Researcher: The target is an invasion associated locus B family protein from Pseudovibrio sp. POLY-S9.

Target sequence: MHSFFQHNFCYITRAKSLIALLLFCTSASAQENPSDTLKSQSDWQILCDSPNQAVQTRQNCRMSQTLVDQEQARSLLVARVFAGKQPSLLIQTPLQVFVKAGVVVQVDKGKRYAFAYEFCNTEGCFAGIPLPASLLNSFKRGKTAVFRIQDTQGNQAGFDISLKGFTKTYKELMQKQ

Starting minibinder: MAEESSDGGRMTESEFLRFLVILMRYLRERRRIRRRSRSGSASALEDAIRAARRERREQIGNSPAALRAFEQFLAAEQ

The predicted pose of the binder on its target:
Amino acid sequence: MHSFFQHNFCYITRAKSLIALLLFCTSASAQENPSDTLKSQSDWQILCDSPNQAVQTRQNCRMSQTLVDQEQARSLLVARVFAGKQPSLLIQTPLQVFVKAGVVVQVDKGKRYAFAYEFCNTEGCFAGIPLPASLLNSFKRGKTAVFRIQDTQGNQAGFDISLKGFTKTYKELMQKQ
Amino acid sequence: MAEESSDGGRMTESEFLRFLVILMRYLRERRRIRRRSRSGSASALEDAIRAARRERREQIGNSPAALRAFEQFLAAEQ
């Protein structure tokens, strides 16, 4: 068994280590226009199949954010977005959820969207599909998407998913389709 | 994580997630069709379900593991 615990550099969005290049540049523009560096600051990560899959299908890509319980090192919620003609939202929650309540998503103080669970496996429970255009636009414009679930005790939990960099990452995702 | 199940032609993680999206689209469409069929014929229901299944098989495409999983799911429905 190979251990897989590489520290994911999700914070690559803050790649400010261009100090040596700043001294190389004769202009102060190296730091005055870090827009490319700032635009790389996204809390969303694109994940794709390896190139080895190109024979059967186009490269399968999605964008993802994982909320982790730091104390237990467990995923609390995974939000995945698939682009295309019919955009999809796939939400993975922990087990032991009140299935009839589904998952409720709200961007900032906007409209609430409800998603039914479709099934569970040992990795969690899965809800979502489709991603309505109005919700997609809210993801592009908003700051935080709150995903609310109920557990089997009737308690409600809310998970804050950052929308920082969503629009830029979604455009990149569309280009990989 | 199903690392031990990665052997023997099982789906990759990306294939599995794609399959889940496709399966969830089928389940949503099947529910919609069944709601409509309360005012329609049993023959129309069967045709609509058959068409929905065909569309999902085409969407899965040439992924033997995903097609096998889909057919096993459909067989379990009966």

Modeller: All structures and outcomes here are computed rather than measured, with each change judged by how a predicted interface responds.

Researcher: The first variant combines T12V and N62D, both in binder loops. Thr12 grazes the target's Asp49, and Asn62 has no stable contact. What happens?

Modeller: The pair is predicted to be harmful, so the starting design remains the template, the design that further substitutions build on. No reliable pose emerges. Threonine just before a helix often caps it, which valine cannot do, but that is only a possible explanation.

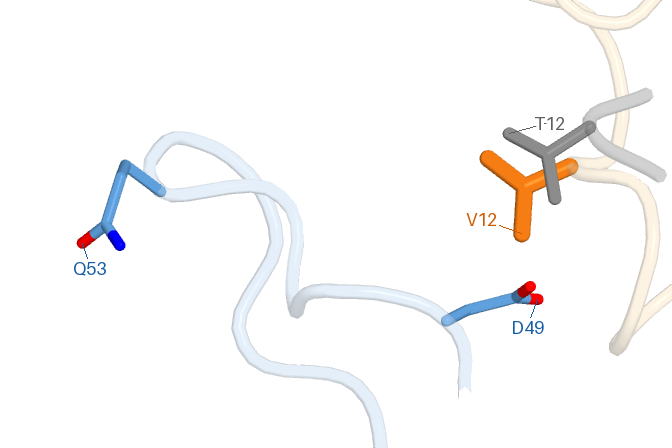
T12V near the target's Asp49 and Gln53, with the old side chain gray, the new one orange and target residues blue. Here and below, any dashes link polar atoms that lie close in one sampled model; a bond that most other predictions lack is treated as absent in the text.

Researcher: What about E13S? Glu13, in the binder's first helix, lightly brushes the target's Arg62.

Modeller: This is predicted to be harmful too, and the template stands. The binder's placement becomes uncertain. Serine is short and uncharged, so the loss of attraction to the arginine may matter despite the light contact.

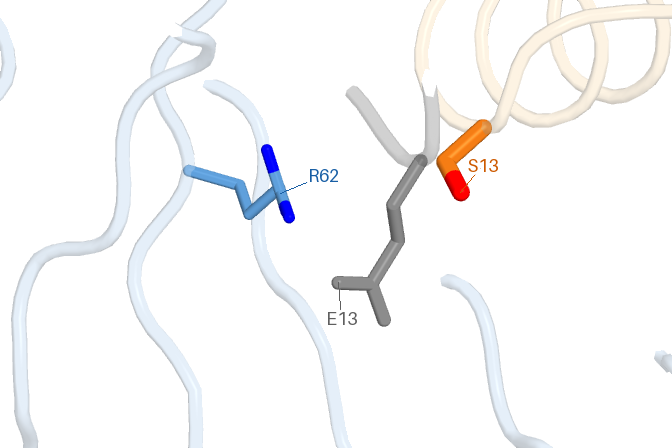
E13S beside the target's Arg62.

Researcher: Next are R28H and R56Y. The binder's Arg28 rests against the target's Pro130, while Arg56, in the second helix, has no lasting partner.

Modeller: Together they are predicted to be helpful, and both enter the template. His28 still meets Pro130, and Tyr56 just reaches the target's Gln86, although the binder's Met24 loses touch with the target's Leu90 and Glu118. A compact ring may suit proline better than a long charged chain does, but either substitution could be responsible.

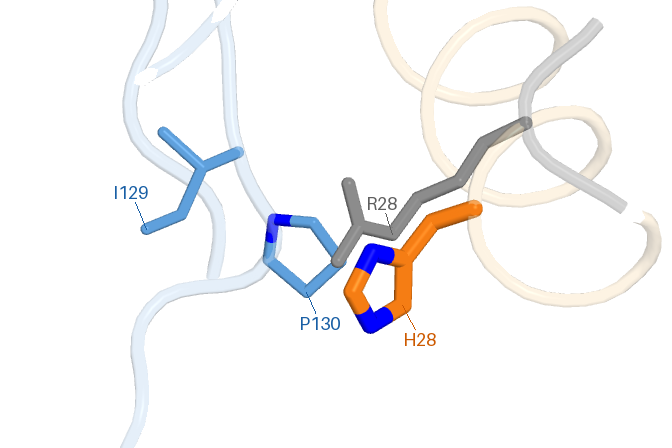
R28H with the target's Ile129 and Pro130.

Researcher: The binder's Phe16 lies against the target's Phe126, and its Arg31 forms a salt bridge with the target's Glu118. How do F16W and R31Y fare?

Modeller: The prediction is that they are very harmful, and neither is kept. There is no dependable pose to inspect. Tyrosine cannot supply the charge for that bridge, and tryptophan may be too bulky for its site.

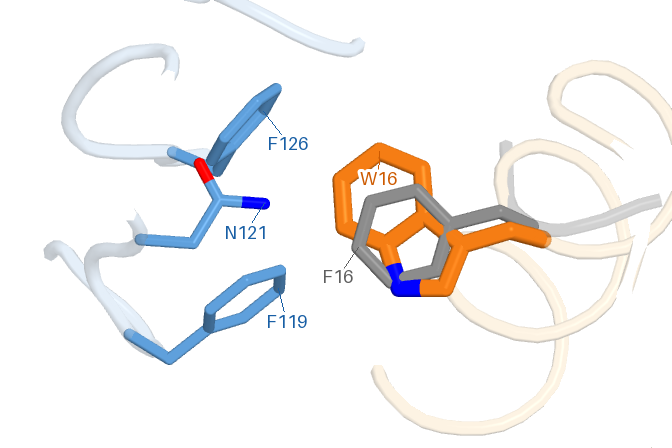
F16W among the target's Phe119, Asn121 and Phe126.

Researcher: And M24V alone? In the template, Met24 sits on the target's strand residues Gly128 and Ile129.

Modeller: Valine is predicted to be helpful and is carried forward. It keeps those contacts and adds the target's Pro130. The binder's Leu20 now reaches the target's Leu90, and its Leu27 reaches Glu118, though its Arg25 loses a hydrogen bond to Gln86. A shorter side chain probably lets the helix settle closer to the sheet.

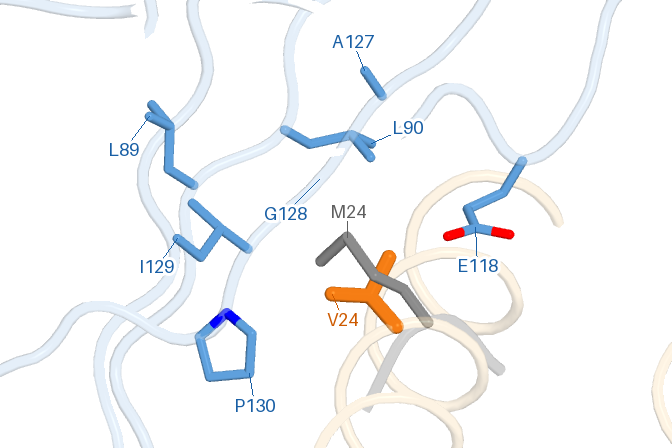
M24V facing the target's Leu90, Gly128, Ile129 and Pro130.

Researcher: Suppose V24M restores methionine, along with R25S. Val24 covers the target's Gly128 through Pro130. Arg25 leans on the target's Gln86 and hydrogen bonds to its backbone and to Ser88.

Modeller: That combination is predicted to be harmful, so Val24 and Arg25 stay. The binder shifts, with Met24 spreading over the target's Leu90, Glu118 and Phe126 through Gly128. Ser25 only skims Ser88 and Pro130. The binder's Glu13 also loses a salt bridge to the target's Arg80, and its Phe16 leaves Phe126. Both the added bulk and the lost hydrogen bonds may contribute.

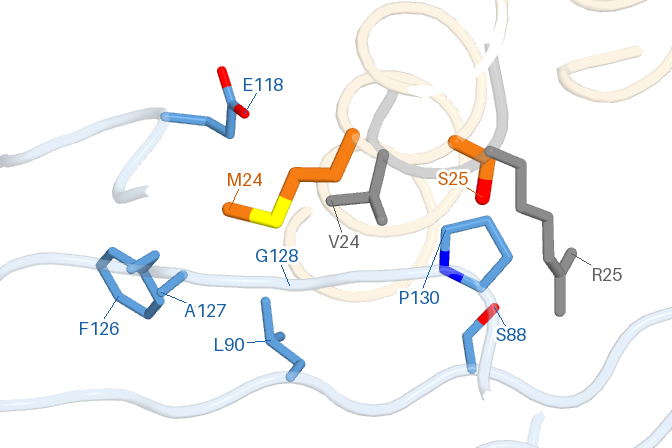
V24M and R25S with the target's Ser88, Leu90, Glu118, Gly128 and Pro130.

Researcher: What if R25A comes with F16M? Arg25 has those same partners, and Phe16 now contacts the target's Phe119 and Phe126.

Modeller: A harmful effect is predicted, leaving the template as it is. Met16 still touches both rings, but Ala25 holds on to nothing. The missing hydrogen bonds are a likely cost, though methionine may also fit the aromatic patch less well.

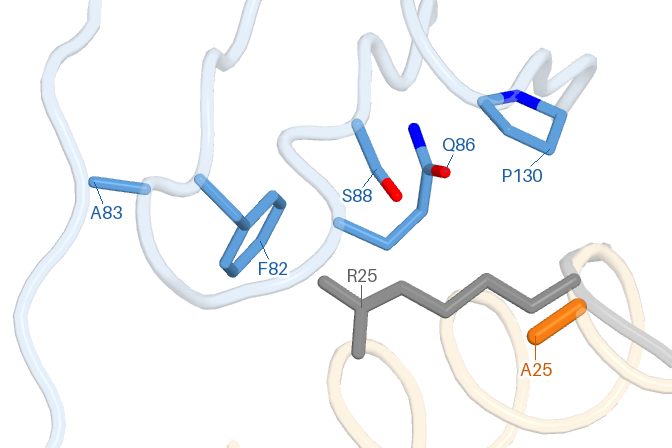
R25A near the target's Phe82, Gln86, Ser88 and Pro130.

Researcher: Then V21A with Q59E. The binder's Val21 touches the target's Phe82, and Gln59 in the second helix makes no consistent contact.

Modeller: These are predicted to be harmless, but without a gain they are not adopted. Ala21 still reaches Phe82, and Glu59 finds no partner. The binder's Arg25 picks up the target's Pro130, while its Glu13 loses the bridge to Arg80. A methyl group seems sufficient at position 21.

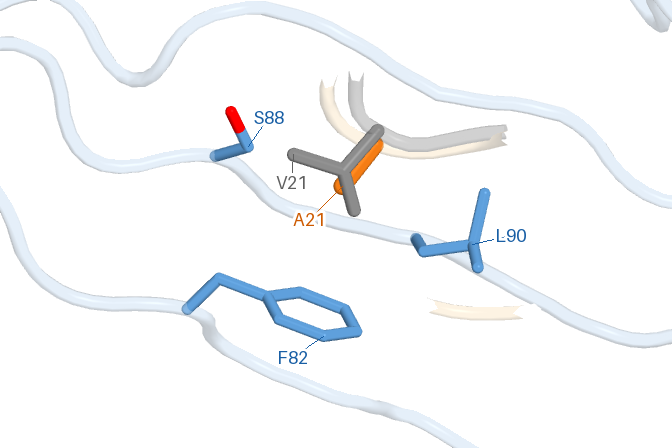
V21A beside the target's Phe82, Ser88 and Leu90.

Researcher: How about L20A and L27M? The binder's Leu20 nestles against the target's Leu90, Phe119 and Phe126, and Leu27 lies along Glu118.

Modeller: They are predicted to be helpful, and this variant becomes the template. Ala20 keeps Leu90 and Phe119 but gives up Phe126. Met27 stays on Glu118, and the binder's Val24 loses the target's Pro130. The contacts alone don't explain the gain. Alanine may relieve crowding, or flexible methionine may fit better, and their effects cannot be separated.

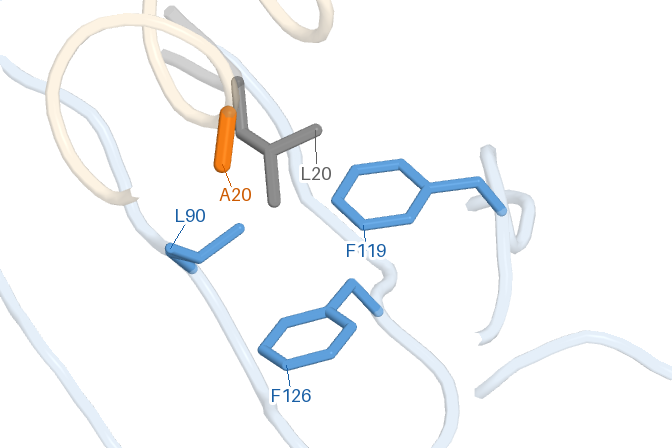
L20A with the target's Leu90, Phe119 and Phe126.

Researcher: Now E3T with Q59E. Neither Glu3, in the binder's opening loop, nor Gln59 has a regular partner on the target.

Modeller: The predicted effect is neutral, and the template is unchanged. The new residues also stay clear of the target, which probably explains the indifference.

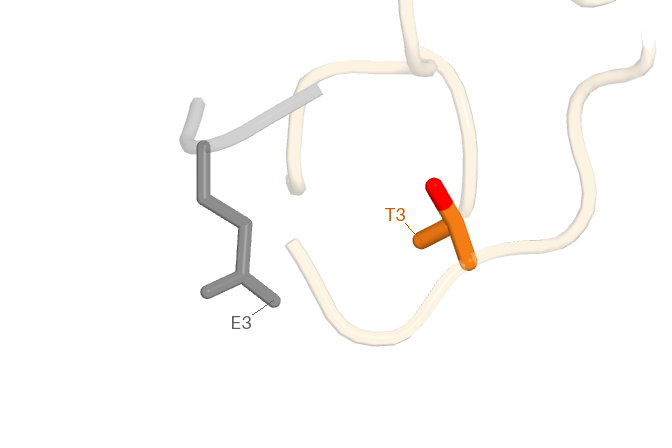
E3T, with the old binder overlaid on the new pose and no target residue close enough to draw.

Researcher: Take R25T and M27R. The binder's Arg25 bonds to the target's Gln86 backbone and Ser88, and Met27 rests on Glu118.

Modeller: This variant is predicted to be strongly harmful and is dropped. Thr25 touches Gln86 without the hydrogen bonds. Arg27 forms a salt bridge with Glu118, but the binder's Arg31 loses its own, and the pose moves. A new bridge from the binder's Glu55 to the target's Lys85 does not make up for it. The two arginines may be competing for one carboxylate.

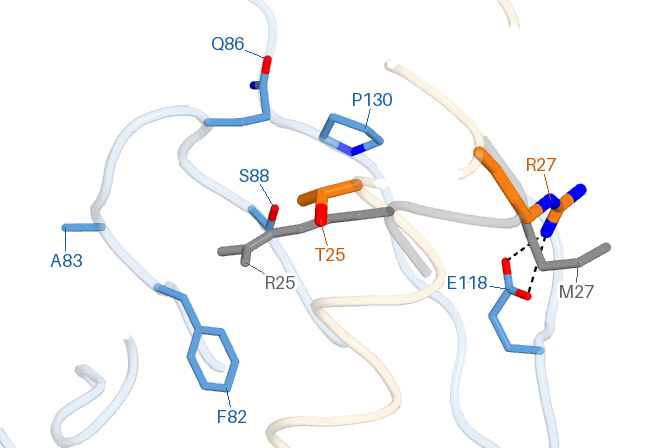
R25T and M27R with the target's Gln86, Ser88, Glu118 and Pro130.

Researcher: And M27R paired with F16L instead? Met27 starts on the target's Glu118, and Phe16 on its Phe119 and Phe126.

Modeller: It is predicted to be harmful, so the template holds. Leu16 keeps both aromatic neighbours. Again the pose shifts, and Arg27 takes Glu118 from Arg31. The repeat suggests that arginine at 27 displaces a useful interaction, though leucine may share the blame.

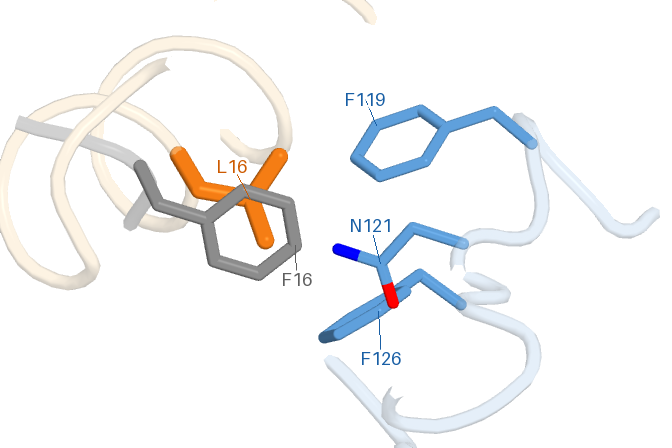
F16L against the target's Phe119, Asn121 and Phe126.

Researcher: What do F19H and V21Y do? The binder's Phe19 contacts the target's Phe119, and Val21 contacts Phe82.

Modeller: They are predicted to be very harmful and are set aside. His19 makes no lasting contact. Tyr21 stays on Phe82, but the binder moves, and its Arg25 loses the hydrogen bonds to the target's Gln86 and Ser88. Since alanine is tolerated at 21, the large ring may be wedging the helix out of place, while the more polar histidine gives up hydrophobic packing.

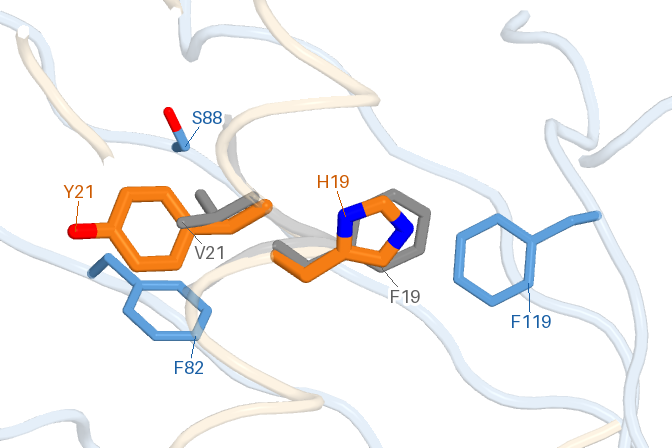
V21Y and F19H with the target's Phe82, Ser88 and Phe119.

Researcher: Consider L17Q by itself. The binder's Leu17 lies against the target's Arg62 and Arg80.

Modeller: Glutamine is predicted to be severely harmful, so leucine stays. Gln17 touches both arginines and even gains a hydrogen bond to Arg62. Arginine has a long hydrocarbon stem, however, and leucine probably suits that surface. The new bond may not repay the cost of taking a polar amide out of water.

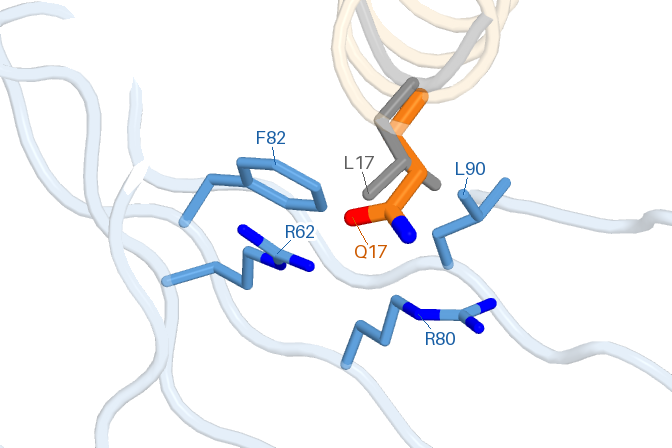
L17Q among the target's Arg62, Arg80, Phe82 and Leu90.

Researcher: What about A20M and R25Q? The binder's Ala20 touches the target's Leu90 and Phe119, and Arg25 bonds to Gln86 and Ser88.

Modeller: The predicted result is strongly harmful, and neither is retained. Yet Gln25 preserves the hydrogen bonds, and Met20 keeps its neighbours while adding the target's Glu118. The contacts offer no clear explanation. Crowding at 20 or the loss of charge at 25 is possible.

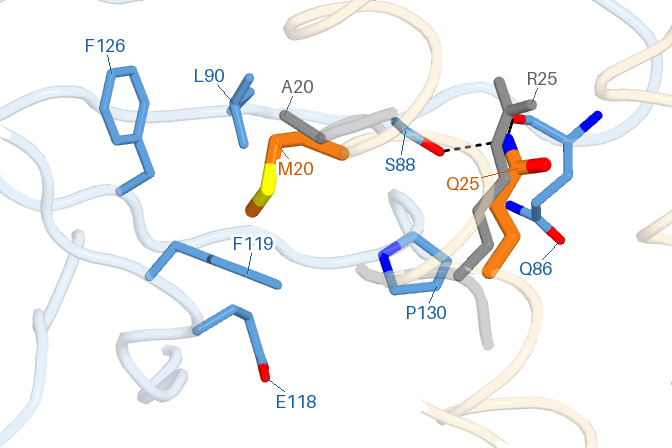
R25Q and A20M with the target's Gln86, Ser88, Leu90, Glu118 and Phe119.

Researcher: Suppose L17Q is combined with R31Q. Leu17 covers the target's Arg62 and Arg80, and Arg31 pairs with Glu118.

Modeller: This is predicted to be very harmful, and the template remains. No trustworthy pose is found. L17Q is already costly alone, so this says little about Gln31, although it lacks the charge for a salt bridge.

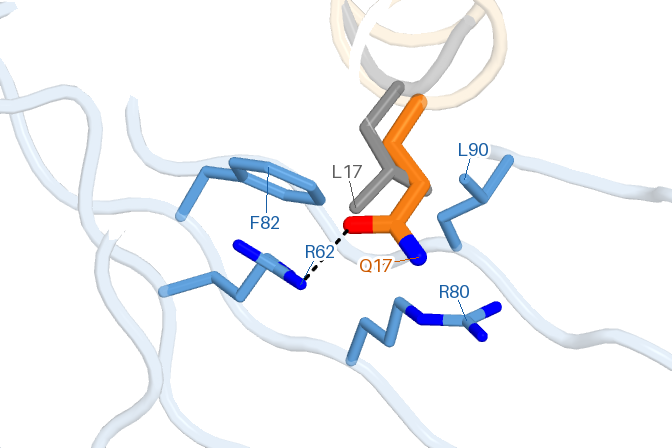
L17Q near the target's Arg62, Arg80, Phe82 and Leu90.

Researcher: And R18V with R31L? The binder's Arg18 hydrogen bonds to the target's loop residue Asn60, and Arg31 bridges to Glu118.

Modeller: The two are predicted to be highly harmful and are not carried forward. Val18 touches Asn60 without bonding to it, and Leu31 has no stable partner. Hydrophobic side chains seem poor replacements for these polar links, though the individual costs are unknown.

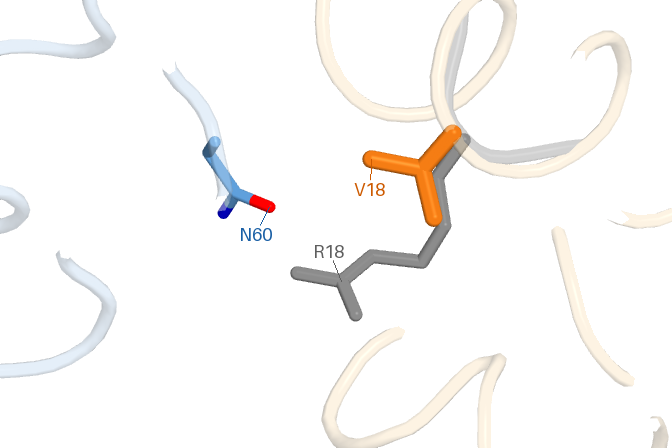
R18V beside the target's Asn60.

Researcher: Which design comes out best overall?

Modeller: The template carrying L20A, M24V, L27M, R28H and R56Y. It is predicted to be far better than the start, with a confidently modelled interface, though whether it really binds is unknown.

Final sequence: MAEESSDGGRMTESEFLRFAVILVRYMHERRRIRRRSRSGSASALEDAIRAARREYREQIGNSPAALRAFEQFLAAEQ

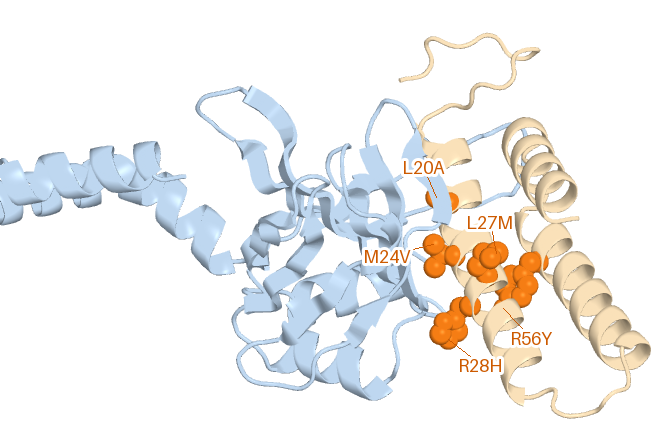
The final complex, with the target pale blue, the binder pale orange and side chains that differ from the start as orange spheres.

Researcher: So what does this target want from a binder?

Modeller: The predictions favor one helix lying across its strands, with compact residues in the middle: Ala20 against the target's Leu90 and Phe119, valine or alanine at 21 against Phe82, and Val24 over Gly128 and Ile129. Larger hydrophobic residues surround them, with the binder's Phe16, Phe19 and Leu23 on the target's Phe119, Phe16 also on Phe126, and Leu17 on Arg62 and Arg80. Farther along, the binder's Met27 rests on Glu118 and its His28 on Pro130.

They also favor keeping the polar links from binder to target: Glu13 to Arg62, Arg18 to Asn60, Arg25 to Gln86 and Ser88, and Arg31 to Glu118. They argue against serine at 13, glutamine at 17 and methionine at 24. Less certainly, because these substitutions come in pairs, they disfavor bulk at 20 or 21, a competing arginine at 27, and replacing Phe16, Arg25 or Arg31.